# Redesigning a nanobody against an Amblyomma lipocalin-family protein

The target is a lipocalin/cytosolic fatty-acid binding domain-containing protein from Amblyomma.

Target sequence: MSLLRRFLLVAVGAILLSSAPANASPARNDVQADTPDALEMMAAVEYAVAIRDTNENPAFKCLTAKRSNFDAKASSATYVWSLNAGEGEKRKNATFQYVPGDSPNTARVVVNSDTIHPDVVSYPYTDFKSCAVMEVNFRGHHCMLWALDEAKDSVNEECLRKHAEICGQGVALYDRDTCTKSRV

Starting nanobody, numbered sequentially along the chain: QVQLVESGGGSVQPGGSLRLSCVVSGYVENVVKTGWFRQVPGKGLEWVSGINVNIGNTYYADSVKGRFTISQDNAKNTVYLQMNSLKPEDTAMYYCAAVFALGDGYSLRRYWGKGTQVTVSS

Here is the predicted structure of the unmutated complex.
Amino acid sequence: MSLLRRFLLVAVGAILLSSAPANASPARNDVQADTPDALEMMAAVEYAVAIRDTNENPAFKCLTAKRSNFDAKASSATYVWSLNAGEGEKRKNATFQYVPGDSPNTARVVVNSDTIHPDVVSYPYTDFKSCAVMEVNFRGHHCMLWALDEAKDSVNEECLRKHAEICGQGVALYDRDTCTKSRV
Amino acid sequence: QVQLVESGGGSVQPGGSLRLSCVVSGYVENVVKTGWFRQVPGKGLEWVSGINVNIGNTYYADSVKGRFTISQDNAKNTVYLQMNSLKPEDTAMYYCAAVFALGDGYSLRRYWGKGTQVTVSS
Repeated sequence: MSLLRRFLLVAVGAILLSSAPANASPARNDVQADTPDALEMMAAVEYAVAIRDTNENPAFKCLTAKRSNFDAKASSATYVWSLNAGEGEKRKNATFQYVPGDSPNTARVVVNSDTIHPDVVSYPYTDFKSCAVMEVNFRGHHCMLWALDEAKDSVNEECLRKHAEICGQGVALYDRDTCTKSRV
Repeated sequence: QVQLVESGGGSVQPGGSLRLSCVVSGYVENVVKTGWFRQVPGKGLEWVSGINVNIGNTYYADSVKGRFTISQDNAKNTVYLQMNSLKPEDTAMYYCAAVFALGDGYSLRRYWGKGTQVTVSS
């Protein structure tokens, strides 16, 4: 059953009623300038596709991330990044283990259980619907735009503009013609 | 059902102090984060401070570091914001927020209090 007949019962995570103080619960419904929250994003996002990046290493072409674990009480998540290993090679995995960072829009990350070289992931922007901008160091610096699988072929123009504003010039990581074949 | 009740707001002169309290009730074993946000009329919400309840890490926005201290008393299910050296730009409605893990073990839900006004006037 397709869930989305565009019901109008707004699970109002993003809608403001400018109402009397007695029912003012301001941010759950209507905040466009709310700070991205890494834990809440990790709870909501099971799979994402990297759209653009400032890192030009070909290993990141057609990059995807799939959540393999989420522990709300430990405030932790694990994502598996699928990396390009070269022409004719099977894709390689890198495991990203996330715990809370120093602010809501950051997380500390350990890649492939390398606790000696931890890093910080930051999320300077999200539209709270379909995309996020992410910064991390992994085989070079990344300032990248991620999208949900359902949005990868029709990324919102605001997401693209925000990525350009925050990260500057980047390269495309996702291309429908070349990347859909590499998935399977 | 989850309820968050803030108290401790009021008016104070610049350089003064206030302590905000937020009592959390309902399913408190499932709280994973609590924190404070503030909003100036006509502007978006600004995150102020937070605490990861089970880990104990505390976090602050740069604009309040060194002046504000978040703490919790788990026996009372209460989170506090001690605000020292208050400035006119700290004037805002302050909202307590708590994030809960739901029964499916994967879902999070954020809940908000009704807010408490802080006014710093010279």

Every structure and binding outcome here is a computed prediction, with no measurement behind it.

## N to Y at position 54

What happens when tyrosine replaces the nanobody's N54, a CDR2 residue that hydrogen-bonds to the backbone of target K73?

The modelled interface improves greatly. Y54 rests against K73, the pose shifts, and neighboring I55 reaches target A74. The ring's broad surface may be worth more here than the hydrogen bond. This variant becomes the template.

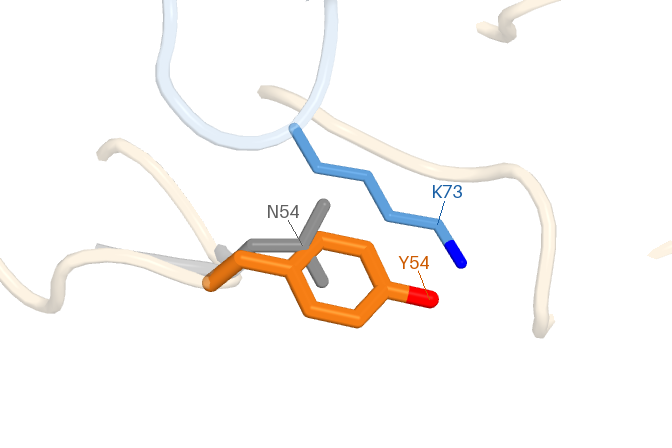
N to Y at 54 beside target K73, with the old binder laid onto the new pose (old side chain gray, new orange, target blue). Dashes in these pictures mark polar contacts in a single prediction; the description keeps to bonds found in a majority of the models.

## V to T at position 32

V32 in the nanobody's CDR1 sits against target A72 and K73. How does similarly sized threonine fare?

It ranks far worse, and no reliable pose emerges. A hydroxyl may be unwelcome on this small nonpolar patch, though there are no contacts to confirm that. V32 stays.

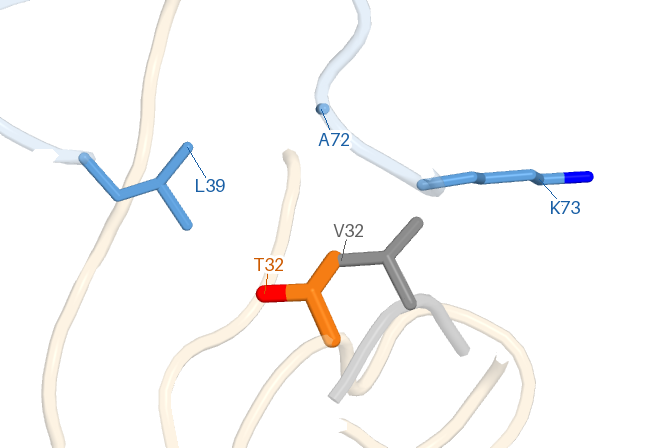
V to T at 32, with target L39, A72 and K73.

## K to R at position 33

The nanobody's K33, also in CDR1, forms a salt bridge with target D37. Does it matter which residue supplies the charge?

Arginine is expected to give a weaker binder. It keeps the bridge and touches target L39, but the pose moves: nanobody Y59 trades target G101 for S103 and P104, and nanobody L108 loses target F70. The bulkier group may fit only by displacing its neighbors. The template keeps lysine.

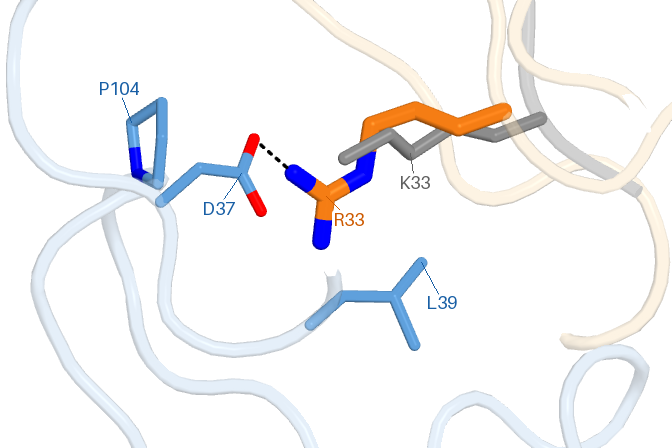
K to R at 33, with target D37, L39 and P104.

## Y to N at position 106, R to K at position 110

In the nanobody's CDR3, Y106 leans on target F70, while R110 forms salt bridges with target D37 and E40. What do smaller side chains do here?

The modelled interface deteriorates, and the pair is dropped. N106 only grazes target A43 and F70, K110 bridges to E40 alone, and nanobody W47 loses target S103. Lysine probably spans two acids less easily than arginine, but either mutation could be responsible.

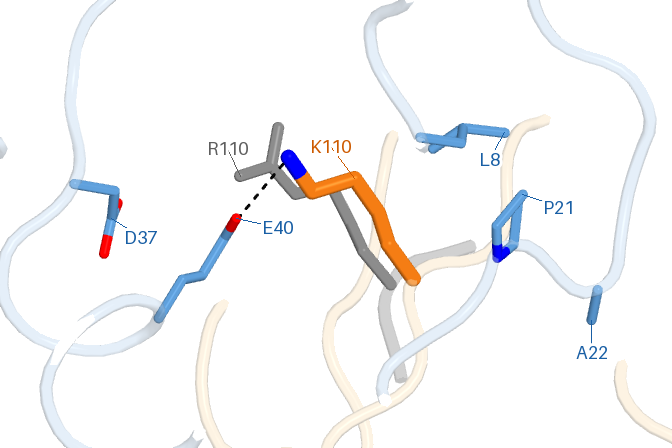
R to K at 110, with target residues including D37 and E40.

## V to L at position 32, Y to E at position 54

Nanobody V32 touches target A72 and K73, and Y54 also meets K73. What if the first grows and the second turns acidic?

The combination is predicted to be very damaging and is discarded. L32 keeps valine's contacts and adds target L39, but E54 hardly reaches K73 despite their opposite charges. In the shifted pose, nanobody L108 and W112 lose target F70 and N23. Losing the ring and crowding position 32 are both plausible causes.

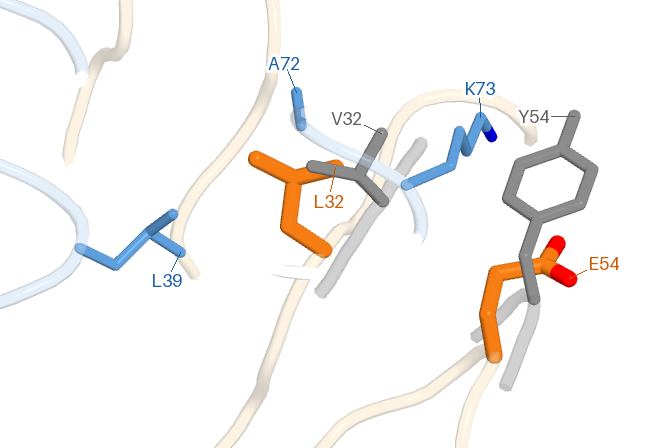
V to L at 32 and Y to E at 54, with target L39, A72 and K73.

## L to H at position 108

The nanobody's L108, in CDR3, nestles among target L39, E40, A43 and F70. How does histidine suit that spot?

The variant ranks much worse and yields no trustworthy pose. A flat, polar ring presumably fits this largely greasy surface less well than leucine, which is retained.

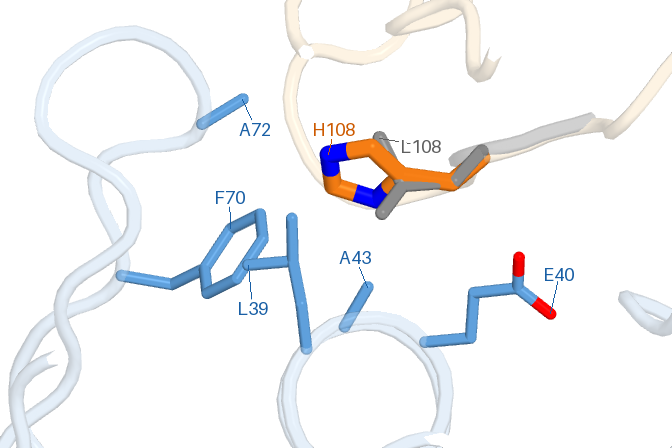
L to H at 108, laid onto the earlier design's pose, with target L39, E40, A43, F70 and A72.

## Y to L at position 59, R to F at position 109

Nanobody Y59 in CDR2 covers target G101 and D102, and R109 in CDR3 touches target A22. What comes of making both purely hydrophobic?

The swap is predicted to be tolerated, with no real gain, so the template stands. L59 keeps only D102, F109 has no lasting contact, and nanobody L108 and W112 again lose their F70 and N23 contacts. Neither original side chain appears essential.

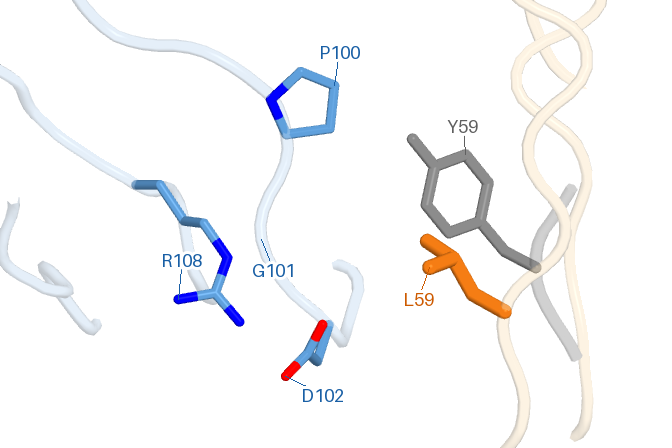
Y to L at 59, with target P100, G101, D102 and R108.

## G to T at position 105, Y to F at position 106

Nanobody G105 brushes target F70, and Y106 lies against it. How does CDR3 respond to gaining one side chain and losing a hydroxyl?

The modelled interface deteriorates sharply. F106 contacts target R67 and F70, but T105 finds no steady partner, and nanobody I55 and Y95 lose target A74 and P26. Branched threonine might strain the loop, although the two effects cannot be separated. Neither mutation is kept.

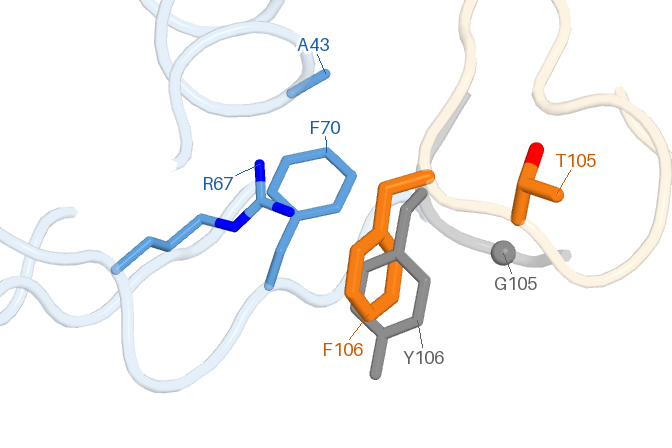
G to T at 105 and Y to F at 106, with the old binder laid onto the new pose and target A43, R67 and F70.

## D to N at position 104, R to N at position 110

The nanobody's D104 in CDR3 has no consistent target contact, while R110 pairs with target D37 and E40. What follows from neutralizing both?

This variant is expected to be a much weaker binder and is set aside. N104 still has no partner, N110 merely skims target A22 and N23, and several other contacts rearrange. The missing salt bridges are the likeliest explanation, though D104 could also help shape the loop.

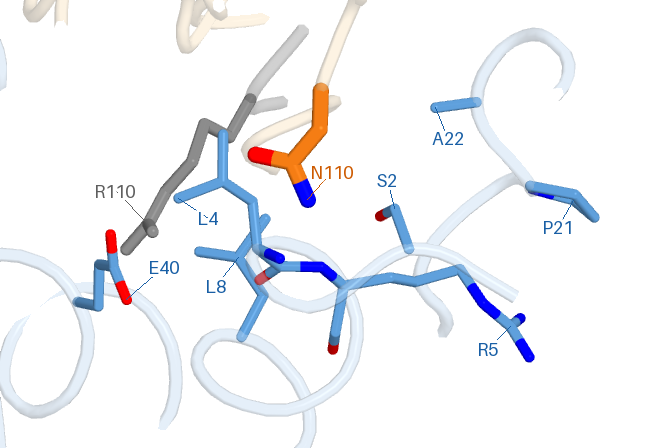
R to N at 110, with target residues including P21, A22 and E40.

## N to Y at position 52, G to N at position 105

Nanobody N52 in CDR2 hydrogen-bonds to target S75, and G105 only brushes target F70. What does enlarging both achieve?

The pair is predicted to be advantageous and joins the template. Y52 lies across target S75 and P100, while N105 hydrogen-bonds to the backbone of F70 and A72. These gains seem to outweigh the F70 and N23 contacts lost by nanobody L108 and W112, but the credit cannot be divided.

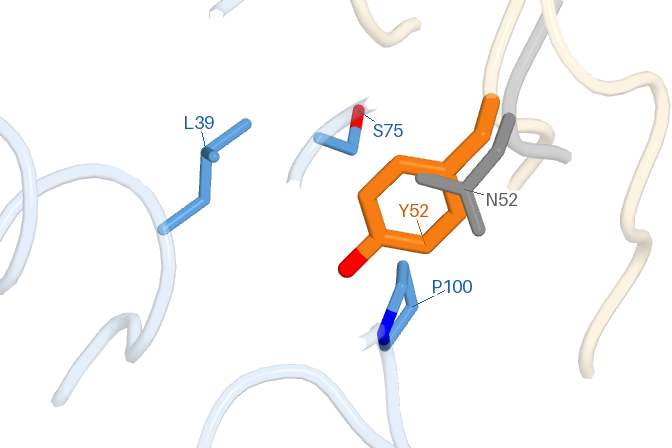
N to Y at 52, with target L39, S75 and P100.

## Y to N at position 54, Y to N at position 106

Nanobody Y54 rests on target K73, and Y106 now touches target R67 and F70. How does this template handle asparagine at both?

It ranks about the same, so the tyrosines stay. N54 recovers its hydrogen bond to the K73 backbone, and N106 makes only faint contacts. As the pose shifts, nanobody A101 reaches K73, and N105 trades its F70 bond for new ones to target D71 and A72. Such compensation suggests that the value of Y54 depends on its surroundings.

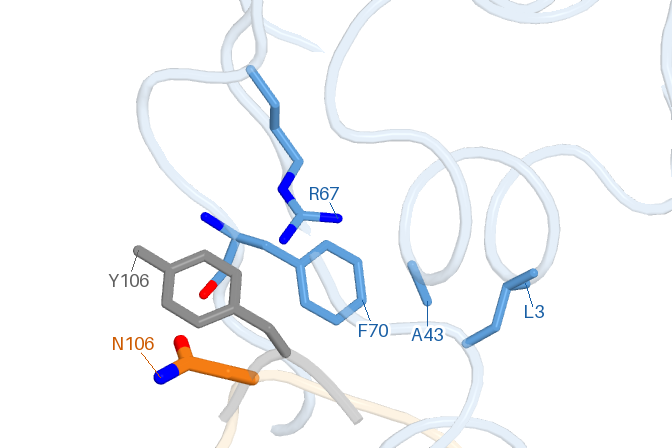
Y to N at 106, with target residues including A43, R67 and F70.

## I to F at position 55, R to H at position 109

The nanobody's I55 in CDR2 touches target A74 and P100, whereas R109 now lacks a steady contact. What happens with a ring at each?

The result ranks far worse, with no dependable pose, and is rejected. An earlier variant tolerated losing R109, so suspicion falls on the bulk of F55, but neither mutation is tested alone.

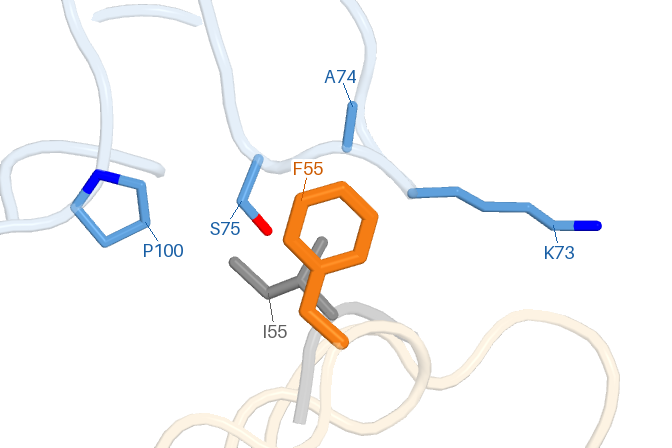
I to F at 55, laid onto the earlier design's pose, with target K73, A74, S75 and P100.

## N to K at position 57, Y to V at position 59

In the nanobody's CDR2, N57 has no stable partner, and Y59 covers target G101 and D102. What if one gains a charge and the other shrinks?

The modelled interface improves, and both mutations are carried forward. K57 forms a salt bridge with D102 and hydrogen-bonds to the backbone of target P100 and G101, despite the like charge of target R108 nearby. V59 still touches D102, and nanobody Y52 adds target L39. Lysine seems well matched to this acidic loop, and valine may give it room.

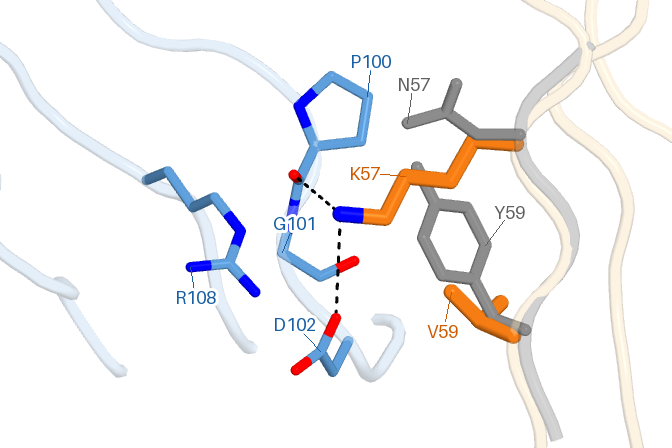
N to K at 57 and Y to V at 59, with target P100, G101, D102 and R108.

## S to E at position 107

Nanobody S107 in CDR3 makes no lasting target contact. Does an acid change anything?

Glutamate is predicted to be tolerated but is not adopted, as the ranking hardly moves. Nanobody N105 gains a contact with target A72, while E107 itself stays unengaged, which probably explains the small effect.

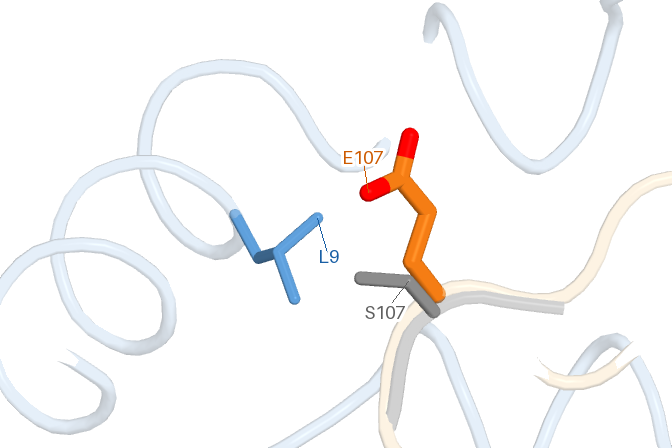
S to E at 107, with target L9.

## Y to R at position 52, S to E at position 107

Nanobody Y52 spans target L39, S75 and P100, while S107 has no partner. How do arginine and glutamate fare together?

A far weaker binder is expected, and the template is unchanged. R52 hydrogen-bonds to S75 and still touches P100 but loses L39, and nanobody K57 loses its bond to the P100 backbone. E107 just grazes target L16. Since glutamate alone was neutral, arginine is the probable cause, perhaps because its charge suits this mostly nonpolar patch poorly.

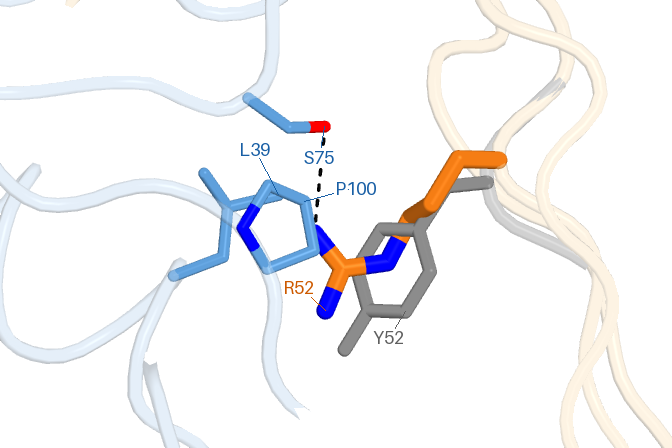
Y to R at 52, with target L39, S75 and P100.

## What this target wants from a binder

The best design carries Y52, Y54, K57, V59 and N105. It ranks far better than the start, and its interface is predicted with confidence.

Final nanobody: QVQLVESGGGSVQPGGSLRLSCVVSGYVENVVKTGWFRQVPGKGLEWVSGIYVYIGKTVYADSVKGRFTISQDNAKNTVYLQMNSLKPEDTAMYYCAAVFALGDNYSLRRYWGKGTQVTVSS

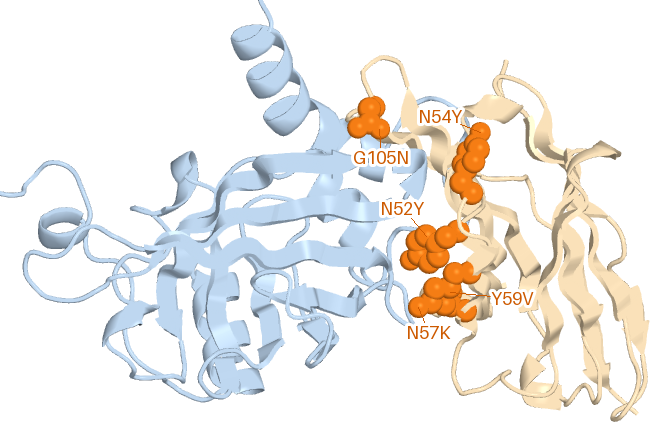
The final complex, with the target pale blue, the nanobody pale orange and side chains that differ from the start as orange spheres.

The predictions favor a hydrophobic center: nanobody V32 against target A72 and K73, I55 against A74 and P100, and L108 among L39, E40, A43 and F70. Tyrosine suits nanobody position 52, over target L39, S75 and P100, and position 54, beside K73, although the latter's benefit depends on context. Framework residues W47, Y95 and W112 add contacts with target loops but were never varied.

Around that center, the models favor positive charges facing the target's acids: nanobody K33 with D37, K57 with D102, and R110 with D34, D37 and E40. Asparagine at nanobody position 105 supplies hydrogen bonds to the target backbone, while positions 59, 107 and 109 allow some variation.

The clearest things to avoid, according to the predictions, are threonine at nanobody position 32, histidine at 108, and arginine at 33 or 52. Replacing R110, or introducing E54, F55 or T105, also looks risky, though each of those was tried only alongside another mutation.